User: The target is a polyketide cyclase from Mumia.

Target sequence: MRHEVEVDVEASPEVMWSVVGDPTQWPMLSDSFLKVEQREGDGLAVGSVYLVRQPNIRAMPWTVTACEPGTGFTWRASVPGVTTTGSHQITPRGDASRLLVALDQTGFLSRAVWAMGGEHYRALVDREAATFAGAAEHRAR

Starting minibinder: MDLEDLIAEALAFLDRFERSLRRLIRDFADFEGGPGSADEDDERLEEALRRAREAAERGNIEEAIEAVAYLLLHP

Predicted complex (target, then binder):
């Protein structure tokens, strides 16, 4: 079960990364995140673990599984039966950028979780993408 | 796989799910607001899992799955 959002961002890839590349600031930027705290690692890198609370979703540890600084990262949260994978990717668009935000759920519980909460997950991802783009554009001004 | 085997697998899964979620509740106690909130989460988890196990024992695997999926979306 997967949802992707792409947003054209009137800010450079570097400015877009200044928003995406530090999840601990996300609660101050977006209502899609209520609290984010790093529990393992120092900054965003493969193996870093963040505790994340979002509206109406059980708080989970998210582990970074891929990271290309300045470009993007992937992280994952799991319980028995469902794995949720989040991705943030930045591509250049002339002097500006494009942000892709994706959420994917796999495992035998994923169909039930998506049937009950898929609209909520899609709304959180859509809001996150729009808010992060707006934050980057504000910084670029 | 027959019904008895399916029920046994569902109950084994619910045991693993319970252990995983109880660890999360304890590990997140300070993050969520301290020891009292972990105790309340443990009690809610126990009640939802009781319902899921009862459903599984009746062979209603869909109801059992929905009960645990609910815990992920309504903490």
């Amino acid at each position: 079960m997967r949802h992707e959002v792409e947003v054209d961002v009137e800010a450079s890839p570097e400015v877009m990364w200044s928003v995406v590349g530090d999840p601990t600031q996300w609660p101050m930027l977006s209502d899609s995140f209520l609290k984010v705290e790093q529990r393992e690692g120092d900054g965003l890198a493969v193996g870093s673990v963040y505790l994340v609370r979002q509206p109406n979703i059980r708080a989970m540890p998210w582990t970074v599984t891929a990271c290309e600084p300045g470009t993007g990262f992937t992280w994952r949260a799991s319980v028995p039966g469902v794995t949720t994978t989040g991705s943030h990717q930045i591509t250049p668009r002339g002097d500006a950028s494009r942000l892709l935000v994706a959420l994917d759920q796999t495992g035998f519980l994923s169909r039930a979780v998506w049937a009950m909460g898929g609209e909520h997950y899609r709304a959180l991802v859509d809001r996150e993408a729009a808010t992060f783009a707006g934050a980057a554009e504000h910084r670029a001004r | 796989m027959d019904l008895e085997d399916l029920i046994a697998e569902a109950l084994a899964f619910l045991d693993r799910f319970e252990r995983s979620l109880r660890r999360l509740i304890r590990d997140f106690a300070d993050f969520e607001g301290g020891p009292g909130s972990a105790d309340e989460d443990d009690e809610r988890l126990e009640e939802a899992l009781r319902r899921a196990r009862e459903a599984a024992e009746r062979g209603n695997i869909e109801e059992a799955i929905e009960a645990v999926a609910y815990l992920l979306l309504h903490p």

Advisor: All structures and changes in binding discussed here are computed predictions, not measurements.

User: The first step is F31W. In helix 1, binder F31 packs against target K35, E37, L51, V52, R53 and A59, with a backbone hydrogen bond to K35. Does the variant gain or lose affinity compared with the starting design, our template?

Advisor: Neither; predicted affinity is conserved, so the template stays. W31 keeps those contacts except A59 and adds a hydrogen bond to target E37. There seems to be room for a larger ring, but no net benefit.

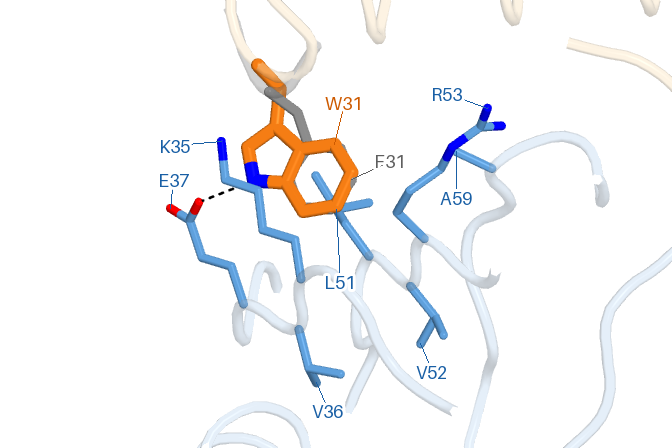
F31W beside target K35, E37, L51 and R53, with the old side chain gray, the new one orange and target residues blue. The close-ups each come from a single predicted structure, whose polar contacts are dashed; a bond that most other predictions lack is treated as absent in the text.

User: Binder F17, also in helix 1, rests against target V79 and L109. True or false: with F17K, the binder no longer binds as well as the template.

Advisor: True, it is predicted to bind far less well, and F17 stays. No reliable bound structure emerges, so the new contacts are unknown. A charge is probably costly between these nonpolar side chains.

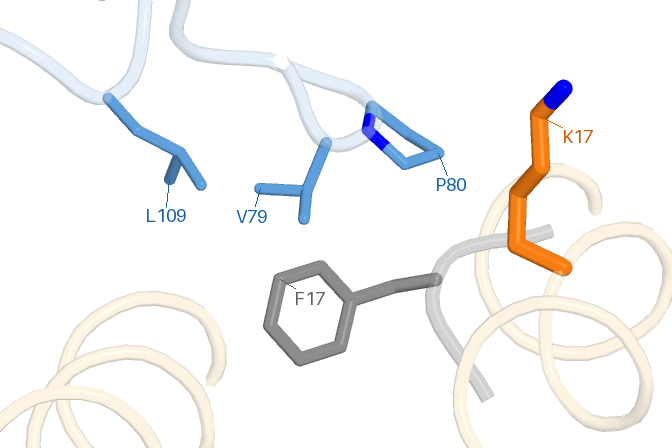
F17K laid onto the template's pose, near target V79, P80 and L109.

User: Binder F28, in helix 1, covers target L51, A59, M60 and P61. What is the expected outcome of F28Q?

Advisor: Likely comparable to the template, which is kept. Q28 touches only A59 and hydrogen-bonds to its backbone. A salt bridge forms from binder D30 to target R39, while that from binder E32 to target R53 disappears. The new polar contacts may offset the losses.

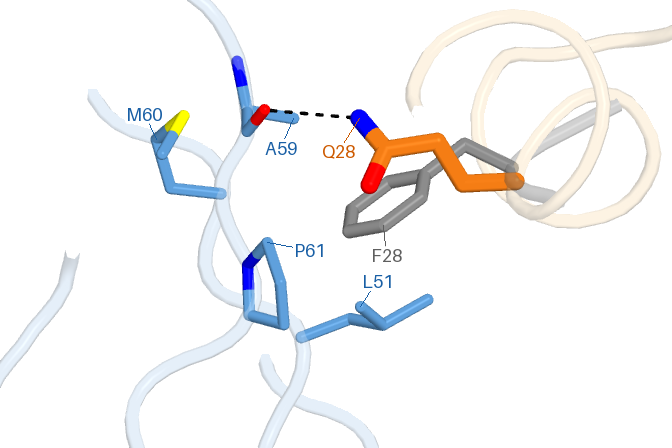
F28Q with target L51, A59, M60 and P61.

User: Binder I25, in helix 1, only grazes target R58. By your best estimate, does I25W strengthen, weaken or preserve binding?

Advisor: Weakens, by this estimate, so I25 stays. W25 does lie against R58, but binder L71 and L72 lose their backbone hydrogen bonds to that residue. The bulky ring may disturb a pairing worth more than the added packing.

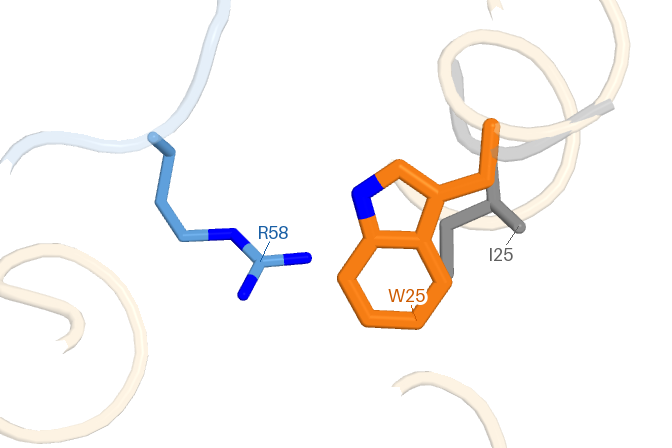
I25W next to target R58.

User: Binder F13, early in helix 1, contacts target P80, F108 and L109. Would F13N be a stronger or a weaker candidate?

Advisor: Weaker, the prediction suggests, and it is dropped. N13 reaches only F108. A short polar amide is probably a poor cover for this hydrophobic patch.

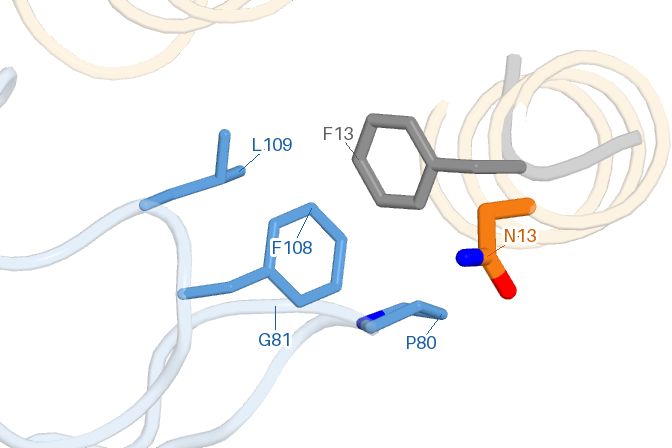
F13N with target P80, F108 and L109.

User: Back to binder F31, which spans target K35, E37, L51, V52, R53 and A59. Does F31M gain or lose affinity?

Advisor: Neither; computed affinity holds, and the template is unchanged. M31 retains K35, including the backbone hydrogen bond, along with E37 and L51. The other contacts seem dispensable here, and a flexible chain can apparently stand in for the ring.

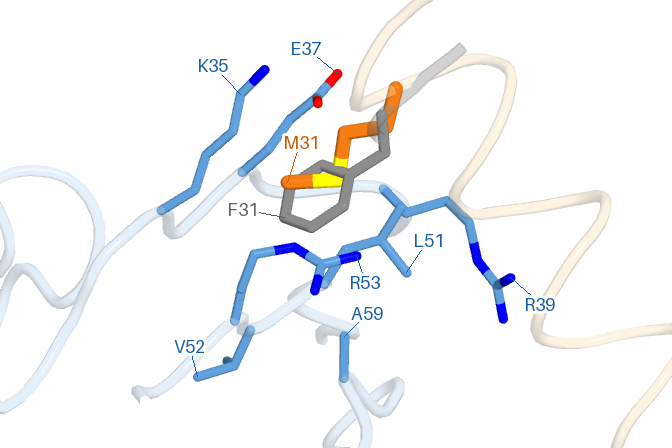
F31M with target K35, E37, L51 and R53.

User: F28V shrinks the binder side chain lying over target L51, A59, M60 and P61. True or false: it no longer binds as well as the template.

Advisor: False; it is predicted to bind about as well, and the template stays. V28 touches only L51, but binder D30 pairs with target R39, binder E32 meets target A59, and binder H74 meets target R58. As with glutamine, contacts elsewhere may compensate for the missing ring.

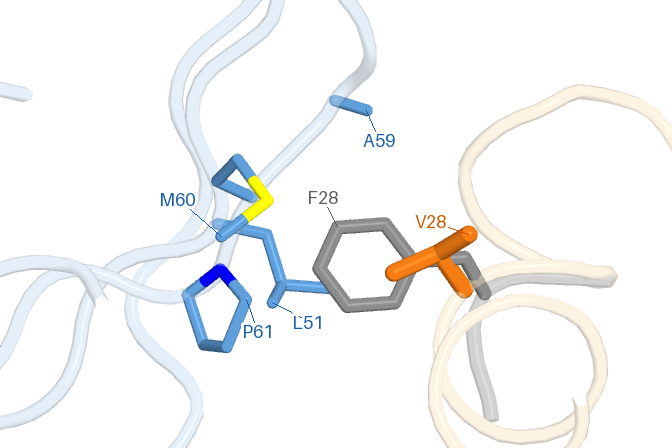
F28V with target L51, A59, M60 and P61.

User: F17I puts another hydrophobic residue where the binder meets target V79 and L109. What outcome is expected?

Advisor: Likely much impaired relative to the template, so it is set aside. I17 contacts target P80 instead. Binder F13 picks up target G81, but binder V68 loses target L109, and the backbone bond between binder L72 and target R58 goes. Hydrophobicity alone seems insufficient; the ring's size and shape probably matter.

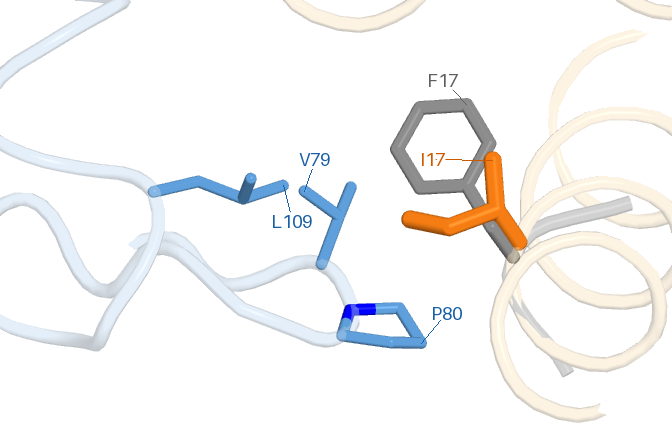
F17I with target V79, P80 and L109.

User: In helix 3, binder A69 sits against target A112 and V113. Does A69G strengthen, weaken or preserve binding?

Advisor: Weakens, according to the prediction, so alanine stays. G69 merely brushes target V113 and M116, and binder V68 loses target L109. Removing the methyl probably loosens the fit between the helices, and glycine also tends to destabilize a helix.

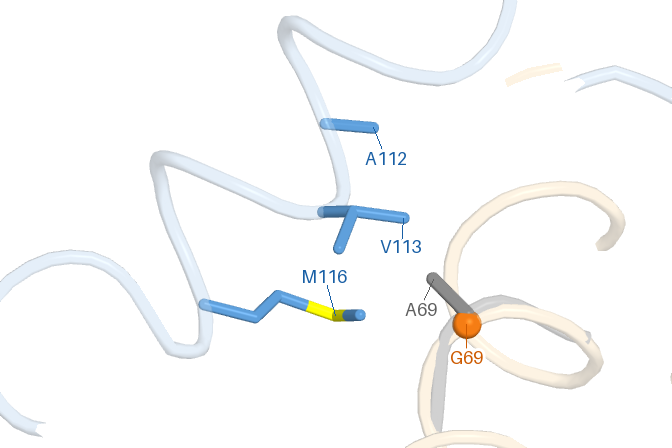
A69G facing target A112, V113 and M116.

User: The binder's last residue, P75, leans on target I57 and R58. Would P75N be a stronger or a weaker candidate?

Advisor: Neither; it is modelled as equivalent, and the template stands. N75 makes only glancing contact with target R53 and N56, which suggests the proline's packing contributes little.

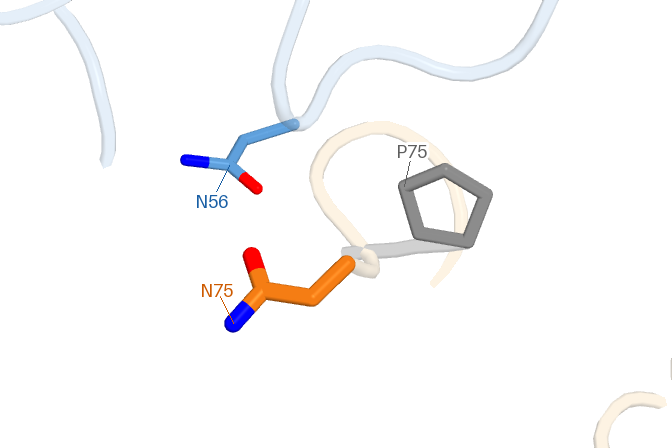
P75N near target N56, with the old binder laid onto the new pose.

User: Next to it in the tail, binder H74 scarcely reaches target N56. Does H74D gain or lose affinity?

Advisor: It gains predicted affinity and becomes the template. D74 forms a salt bridge with target R53, makes backbone hydrogen bonds with target N56 and packs against target R58. Binder L21 also reaches target V79. A negative charge plausibly suits this arginine-rich area and helps anchor the tail.

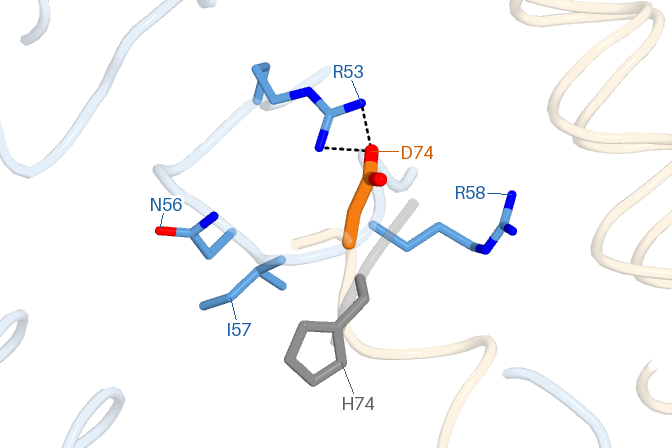
H74D among target R53, N56, I57 and R58.

User: In this template, binder F31 still touches target K35, E37, L51, V52, R53 and A59. True or false: with F31L, the binder no longer binds as well.

Advisor: True, its predicted binding is weaker, so F31 stays. L31 keeps only L51 and K35, including the backbone bond. Binder L73 gains target V113, but binder L21 loses target R58, and binder D74 loses its salt bridge to target R53 and its backbone pairing with target N56. Loosening the tail may be the cost, though the tolerated methionine was tried on a different template.

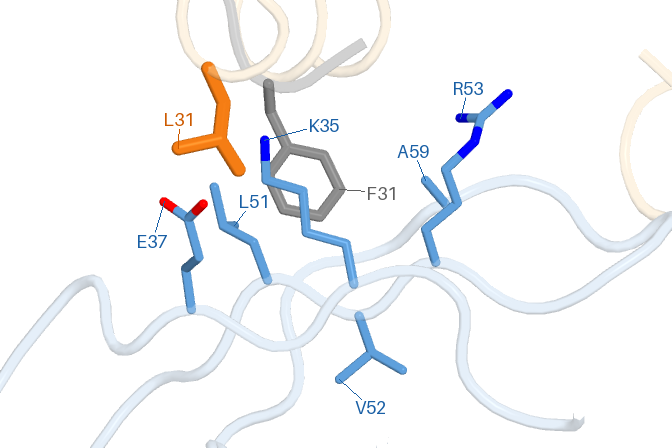
F31L with target K35, E37, L51 and R53.

User: With D74 in place, binder F17 packs against target L109. What is expected of F17K now?

Advisor: Likely severely impaired relative to the template, and it is not kept. Again there is no dependable bound structure. The tail's added contacts apparently cannot make up for a charge in this hydrophobic spot.

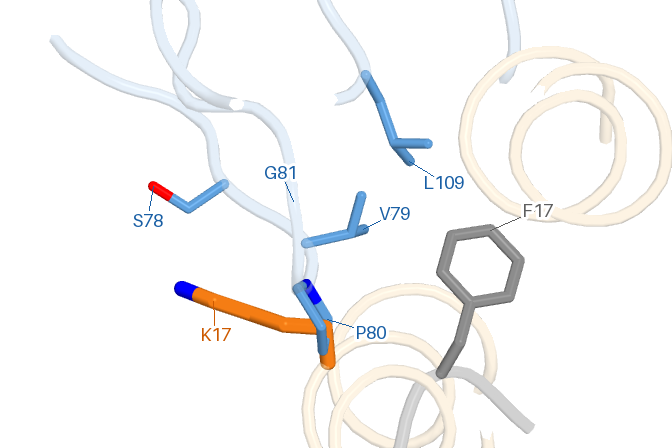
F17K laid onto the template's pose, near target V79, P80 and L109.

User: Binder L73, just past helix 3, contacts target M116, G117 and Y121. What is your estimate for L73F: stronger, weaker or preserved binding?

Advisor: Stronger, by this estimate, and it joins H74D in the template. F73 keeps those contacts and adds target V113, although binder V68 loses target L109. The broader ring probably fills the space along the target helix better, where G117 has no side chain to obstruct it.

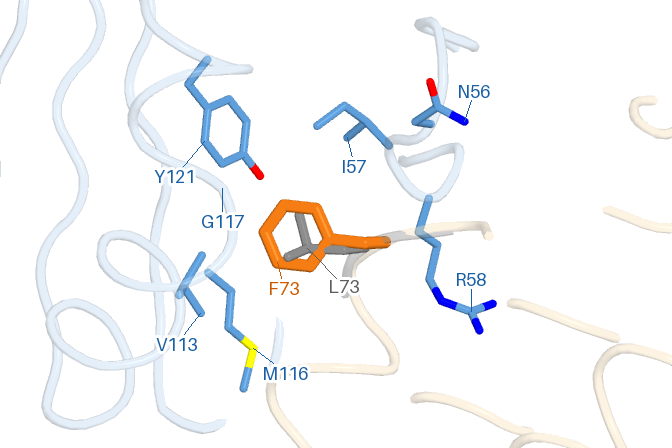
L73F with target V113, M116, G117 and Y121.

User: Binder S20, in helix 1, touches target P80. Would S20Y be a stronger or a weaker candidate?

Advisor: Neither; it looks equivalent in the prediction, so S20 stays. Y20 packs against target V79 and P80 and hydrogen-bonds to the backbone of target S78, but binder F17 loses target L109. The gains and the loss may cancel.

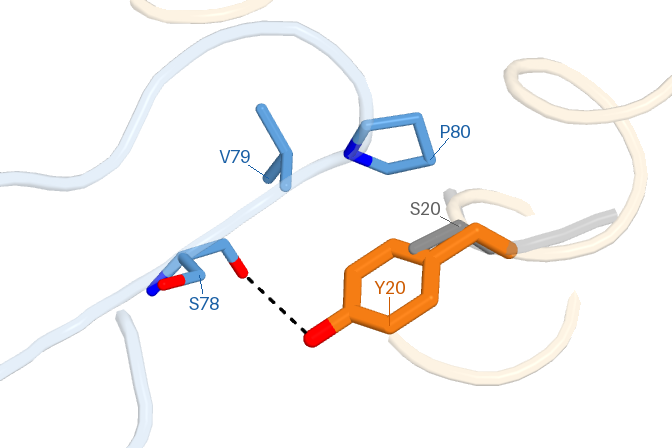
S20Y beside target S78, V79 and P80.

User: F31Y adds a hydroxyl to the binder ring that contacts target K35, E37, L51, V52, R53 and A59. Does it gain or lose affinity?

Advisor: It loses predicted affinity, and F31 is retained. Y31 keeps the backbone bond to K35 but packs only against E37 and L51. Methionine gave up similar contacts on the starting design without penalty, so the contacts alone do not explain this.

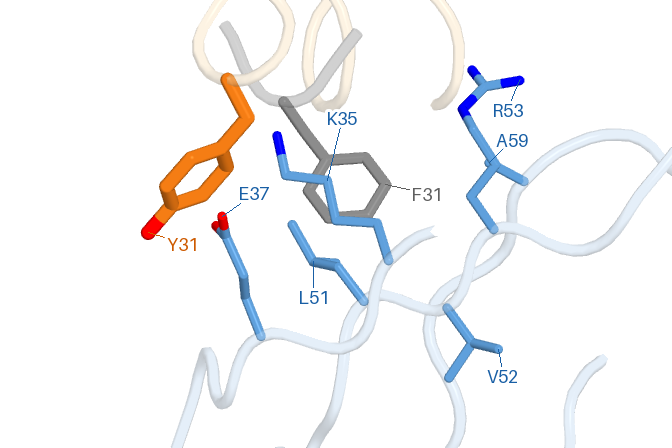
F31Y with target K35, E37, L51 and R53.

User: Which design comes out best overall?

Advisor: The L73F/H74D variant, which is predicted to bind better than the starting design and has a confidently modelled interface.

Final sequence: MDLEDLIAEALAFLDRFERSLRRLIRDFADFEGGPGSADEDDERLEEALRRAREAAERGNIEEAIEAVAYLLFDP

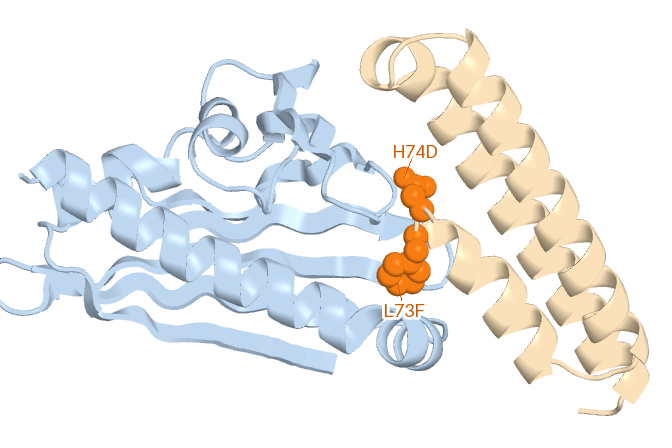
The final complex, with the target pale blue, the binder pale orange and the side chains that differ from the start as orange spheres.

User: What does this target want from a binder?

Advisor: The predictions favor phenylalanines at binder positions 13 and 17, over the hydrophobic patch of target V79, P80, F108 and L109. Position 17 is the most sensitive of those tried, accepting neither lysine nor isoleucine. Along the target helix carrying V113, M116 and Y121, they favor alanine over glycine at binder 69 and phenylalanine over leucine at 73.

Near target R53 and N56, they favor aspartate at binder 74, with the backbone of binder L71 and L72 left free to bond with target R58. Phenylalanine suits binder 31, against the target's strands; tryptophan and methionine match it on the starting design, while leucine and tyrosine fall short on later templates. Binder positions 20, 28 and 75 tolerate the substitutions tried.

The predictions argue against polar residues on the hydrophobic patch, and against added bulk, such as tryptophan at binder 25, that disturbs the backbone bonds to target R58.